Substitutions in a minibinder against the phenol 2-monooxygenase P2 subunit

The target is the phenol 2-monooxygenase P2 subunit from Gammaproteobacteria.

Target sequence: MSDSKVFMIFQDTADARPFIDALAQENPAATVIHQPGLVRFEAMGELGITRNVVEELAGRDIDLQELHLTLISLSGNIDEDDDYFRVTRH

Starting binder sequence: SKYYYMPFGLFVLIFPRFLSPENIDKAVNILKRNLDDFGIDVPKKDIKAFLKEYAKDIKEAYREAGGSLKKYAREFNEILVDWLEEYEREHQ

Here is the predicted structure of the unmutated complex.
Amino acid sequence: MSDSKVFMIFQDTADARPFIDALAQENPAATVIHQPGLVRFEAMGELGITRNVVEELAGRDIDLQELHLTLISLSGNIDEDDDYFRVTRH
Amino acid sequence: SKYYYMPFGLFVLIFPRFLSPENIDKAVNILKRNLDDFGIDVPKKDIKAFLKEYAKDIKEAYREAGGSLKKYAREFNEILVDWLEEYEREHQ
């Protein structure tokens, strides 16, 4: 079971909010766990976001590299480019 | 070794800013939960010792990755797996 699980853990800050909201919107099957100062997303197989959705939620142009500043930890194979970021596990 | 499933994504990382004294217990808790999810039972005390012992190497790997999260993730995972293999040998 855990062999297919991926996760992404964010600091629960204003800077992270567009990424957190995008991840929740684009991954409706993910489990969202709120703990003091952090938000944890878990899913089987994949968690991902697109730049377009993050920009819509943030109300500004976004470089997805900004995501790296908001993360505490993640698990899964990283698959990213300028237009998306996701972690996957076969 | 039970780490043979690495191709299936025993990929976990902690960003280096969380290795500070102020954040290390949070990092330990996160790593403990991830290892438990993979059936790897390591006490928090030993995870904390690992992070403290390898903090310099982890920070160097992050700097050398030059903004490549994929490269950093690969290096972090290699450090963790090497340590887990040694830990397992010491506790057999």

Every structure and outcome here is a computed prediction, and none comes from an experiment.

1. With the starting binder as the baseline, what does L13Q do in the binder's strand? It is predicted to destabilize the complex. Glutamine keeps leucine's backbone hydrogen bonds to target S73 and L74 and still rests against L74, so the likely cost is a polar amide beside a hydrophobic side chain.

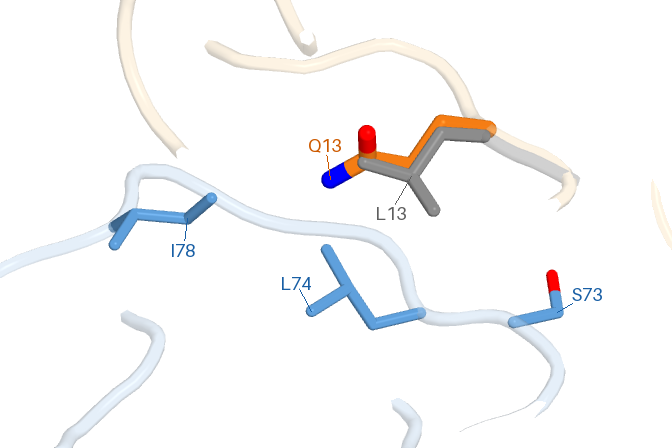
Binder L13Q with target S73, L74 and I78, showing the old side chain in gray, the new in orange and target residues in blue. Dashes in these pictures mark polar contacts in a single prediction; the text counts only contacts that most of the models share.

2. How does L13P fare at the same position? It scores far below the baseline. No reliable bound structure emerges, but proline lacks a backbone NH and probably disrupts the strand pairing with target L74. L13 stays.

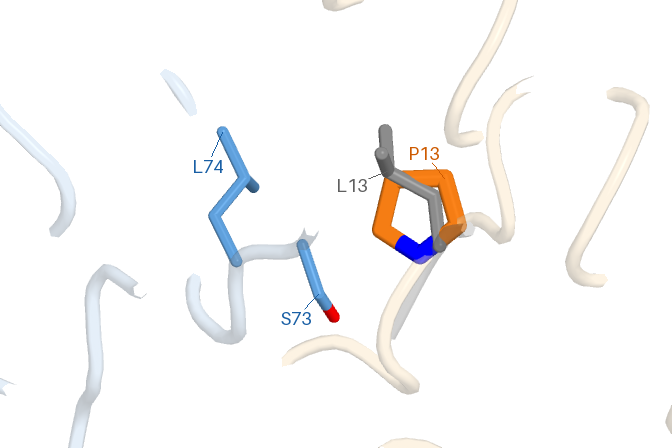
Binder L13P overlaid on the baseline pose, with target S73 and L74.

3. What follows from G9Y in the binder's first helix? The substitution is predicted to be strongly deleterious. Glycine only grazes target S75, G76, N77 and R89, and the variant cannot be placed with confidence. There may be no room for a ring.

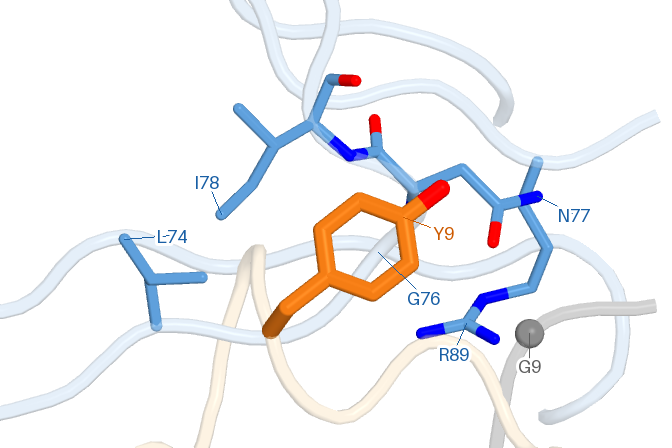
Binder G9Y overlaid on the baseline pose, near target G76, N77 and R89.

4. What is the effect of A73Q in the binder's fourth helix? It is computed to be favorable, and this design becomes the baseline. Alanine hardly reaches target I78, whereas glutamine lies against it and hydrogen-bonds to the backbone of target G76. Binder K70 also gains a hydrogen bond to the I78 backbone. Added reach and a polar tip seem to suit this strand edge.

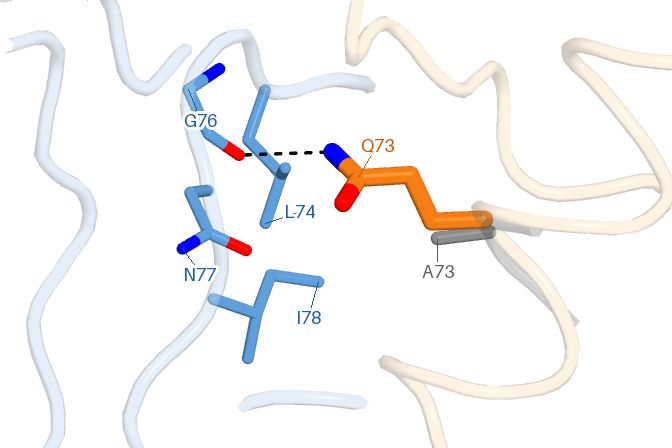
Binder A73Q with target G76, N77 and I78.

5. How does F15L, in the loop after the binder's strand, compare? It underperforms in silico and is set aside. Leucine retains the contacts with target L71 and I72 but loses H68, suggesting that the ring's reach is useful. Hydrogen bonds from binder L10 and K70 also disappear, although binder F11 and V12 gain contacts with target S75.

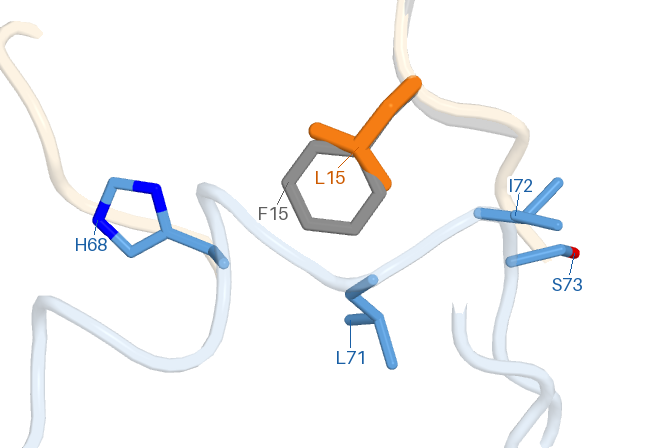
Binder F15L with target H68, L71 and I72.

6. Does V12I in the binder's strand change the prediction? It is predicted to be neutral, so valine stays. Valine only brushes target F7 and S73 through S75. Isoleucine settles against S75, but extra hydrocarbon beside a small polar residue apparently adds little.

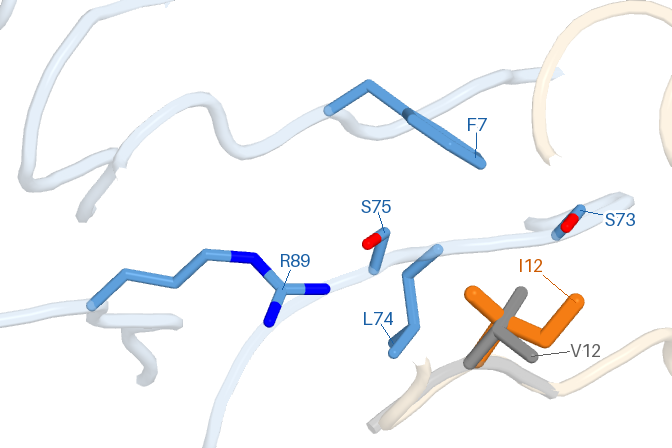
Binder V12I with target F7, S73, L74 and S75.

7. Where does K70I, in the binder's fourth helix, rank? It scores below the baseline. Isoleucine and neighboring binder L69 both gain packing against target I78, but lysine's hydrogen bond to the I78 backbone is lost. That bond may be worth more than the nonpolar contact replacing it.

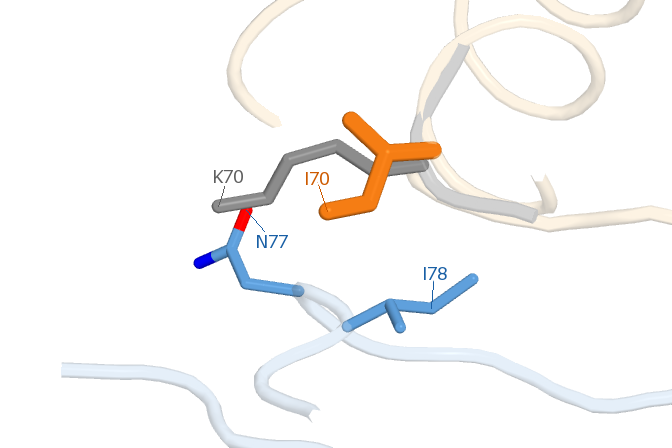
Binder K70I with target N77 and I78.

8. What happens with D37F in the binder's second helix? It is computed to be highly unfavorable. Aspartate forms a salt bridge with target K5, which phenylalanine cannot supply. Losing this pair is a plausible cause, though the variant yields no trustworthy pose to inspect.

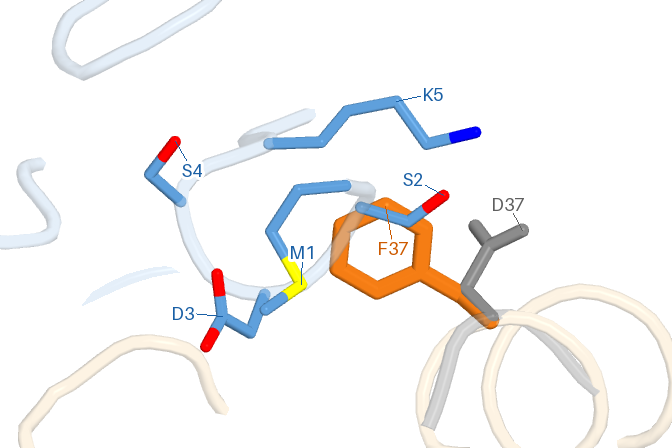
Binder D37F overlaid on the baseline pose, with target M1 through K5.

9. How does the complex respond to L69K in the binder's fourth helix? The substitution is predicted to destabilize it greatly. Leucine sits against target H68 and F85. Lysine keeps H68, touches I78 and hydrogen-bonds to Q65, but leaves F85, while binder R17 and K70 each lose a hydrogen bond. A charge probably suits this largely hydrophobic patch poorly.

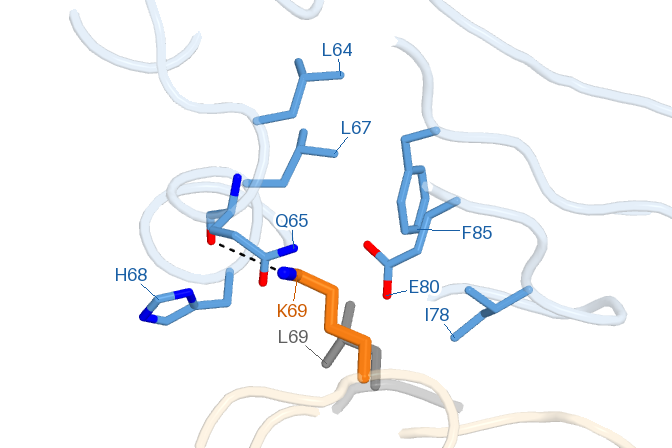
Binder L69K with target Q65, H68, I78 and F85.

10. What does N34E do in the binder's second helix? It is predicted to stabilize the complex and joins A73Q in the baseline. Both side chains lie against target F7, but in this model glutamate trades a hydrogen bond to target S75 for a salt bridge with R89. The charge pairing likely helps, and binder L69 also gains a backbone hydrogen bond to target E80.

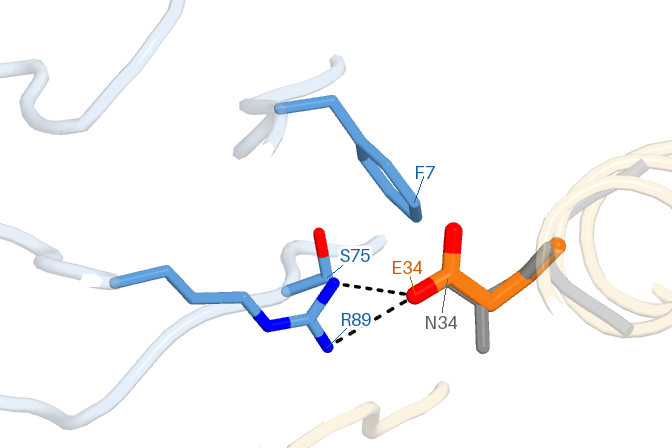
Binder N34E with target F7, S75 and R89.

11. How does F15W fare in the binder's loop? It scores below the new baseline. Tryptophan keeps phenylalanine's contacts with target H68, L71 and I72, extends to S73 and L74, and hydrogen-bonds to the H68 backbone. These added contacts do not explain the decline.

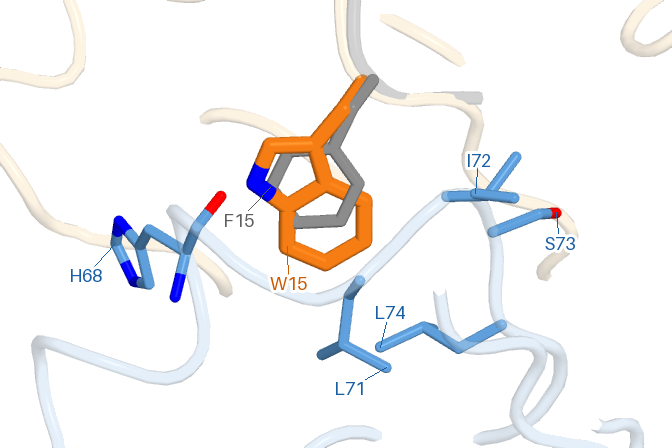
Binder F15W with target H68 and L71 through L74.

12. What is the outcome of I14W in the binder's strand? The design underperforms in silico by a wide margin. Isoleucine makes only glancing contact with target I72 and S73, and the variant has no dependable placement. A bulky indole may crowd the paired strands, since light contact need not mean spare room.

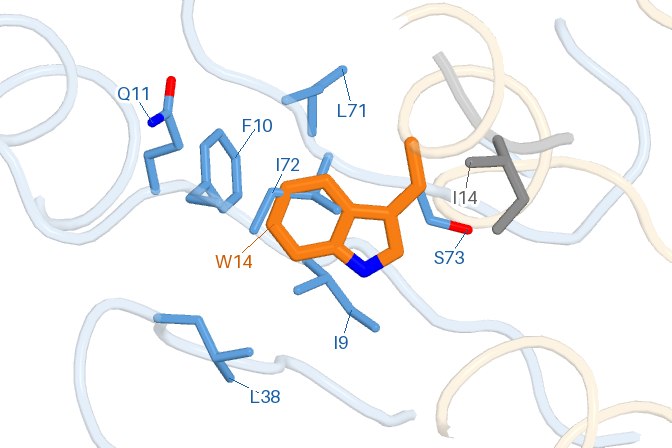
Binder I14W overlaid on the baseline pose, near target I9, Q11, I72 and S73.

13. What about F18W, farther along the binder's loop? It scores about level with the baseline and is not kept. Either ring lies against target Q11 and I72, so the site appears to accept both. Elsewhere, binder D37 and F38 gain contacts near the target's N-terminus, while binder L10 loses its hydrogen bond to target R89.

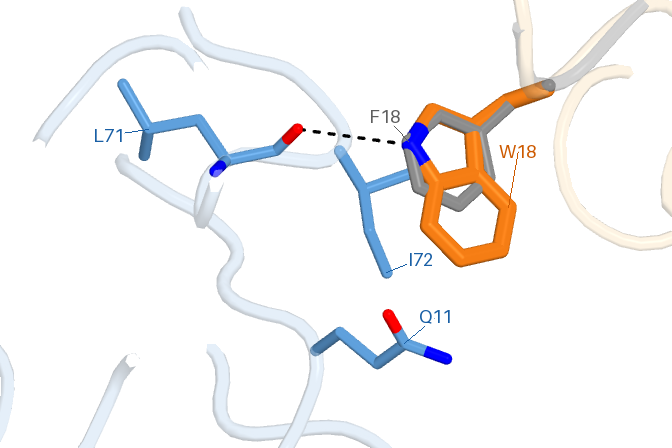
Binder F18W with target Q11, L71 and I72.

14. How does I30F in the binder's second helix compare? It is predicted to be severely deleterious. Isoleucine fits against target F7, I9 and S73. Phenylalanine leaves F7 and picks up target L38 and I72, while binder K26 loses its contact with L38. The ring may be too large to sit as isoleucine does.

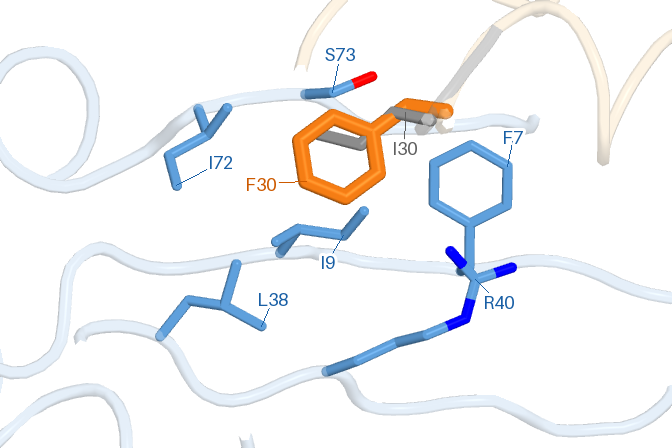
Binder I30F with target F7, I9, L38, I72 and S73.

15. What results from combining F11N and F15L, on either side of the binder's strand? The pair is predicted to be beneficial, and both enter the baseline. Asparagine preserves the packing and backbone pairing with target G76 and adds a hydrogen bond to target N77, while leucine again gives up target H68. Binder L10 gains a backbone hydrogen bond to target S75, and binder L69 loses its bond to target E80. Since F15L alone underperforms on an earlier baseline, F11N may drive the gain, but no design isolates it.

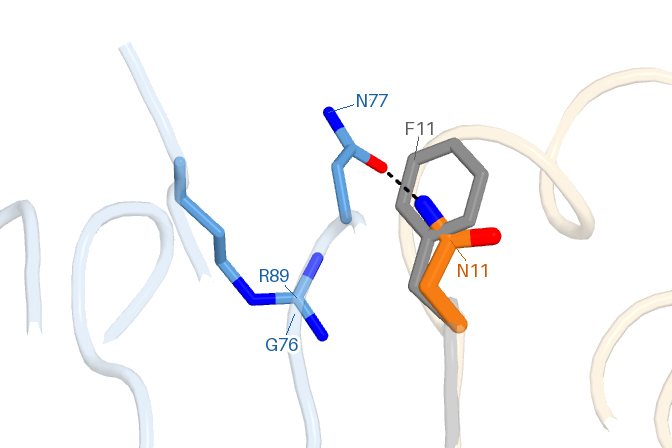
Binder F11N with target G76, N77 and R89.

16. How do Y62G and Q73V, in the binder's third and fourth helices, fare together? They score far below the baseline. Valine loses glutamine's hydrogen bond to target G76 and most of its contact with I78, and binder L10 and K70 lose contacts too. Binder position 62 has no consistent target partner before or after, but glycine could weaken its helix. The two effects cannot be separated.

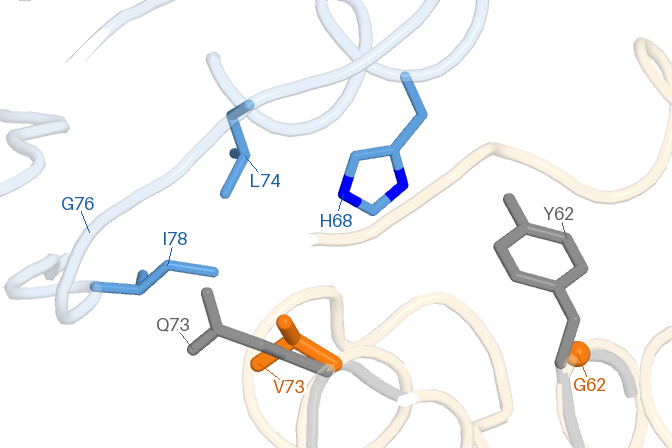
Binder Q73V and Y62G with target H68, L74, G76 and I78.

17. What comes of pairing N11D, just before the binder's strand, with E34Q in its second helix? The combination is predicted to be neutral, and the baseline stands. Aspartate keeps the contacts with target G76 but loses the N77 hydrogen bond. Glutamine keeps target F7 and a hydrogen bond to S75, which E34 also makes in this baseline, but loses the R89 salt bridge. A new hydrogen bond from binder K70 to target N77 may compensate, and neither lost interaction appears indispensable.

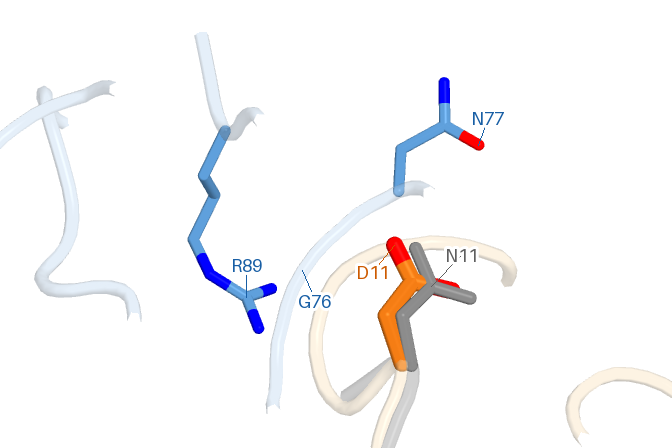
Binder N11D with target G76, N77 and R89.

The best design overall is design 15, which carries F11N, F15L, N34E and A73Q. It far outperforms the starting binder in silico, and its interface is predicted with confidence.

Final binder sequence: SKYYYMPFGLNVLILPRFLSPENIDKAVNILKRELDDFGIDVPKKDIKAFLKEYAKDIKEAYREAGGSLKKYQREFNEILVDWLEEYEREHQ

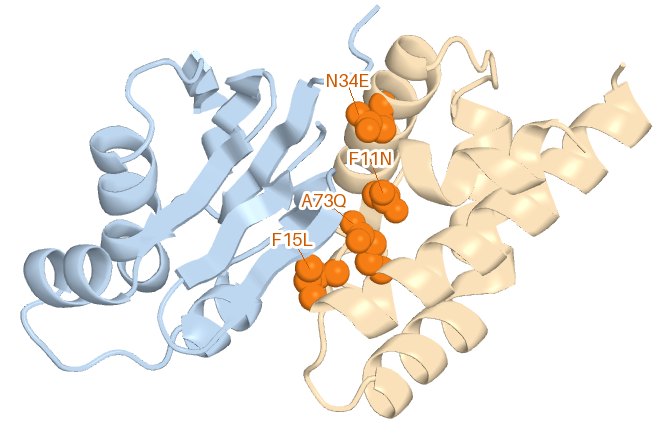
The whole final complex, with the target in pale blue, the binder in pale orange and side chains that differ from the start as orange spheres.

Against this target, the predictions favor a binder whose positions 11, 13 and 15 pair backbone to backbone with target G76, L74 and I72. Around that pairing, they favor moderately sized hydrophobic side chains: binder L13 against target L74, binder I30 against target F7 and I9, and binder L69 against target H68 and F85. Binder position 18 accepts phenylalanine or tryptophan. At position 15, phenylalanine scores above both single substitutions, and leucine is favored only alongside N11.

Polar side chains complete the modelled interface. Binder D37 and E34 pair with target K5 and R89, although the latter bridge appears replaceable. Binder Q73 and K70 offer long side chains with polar tips that can reach the target backbone at G76 and I78.

The predictions disfavor proline or glutamine at binder position 13, lysine at 69, isoleucine at 70, and glycine at 62 combined with valine at 73. They also weigh heavily against the aromatic rings tried at binder positions 9, 14, 30 and 37.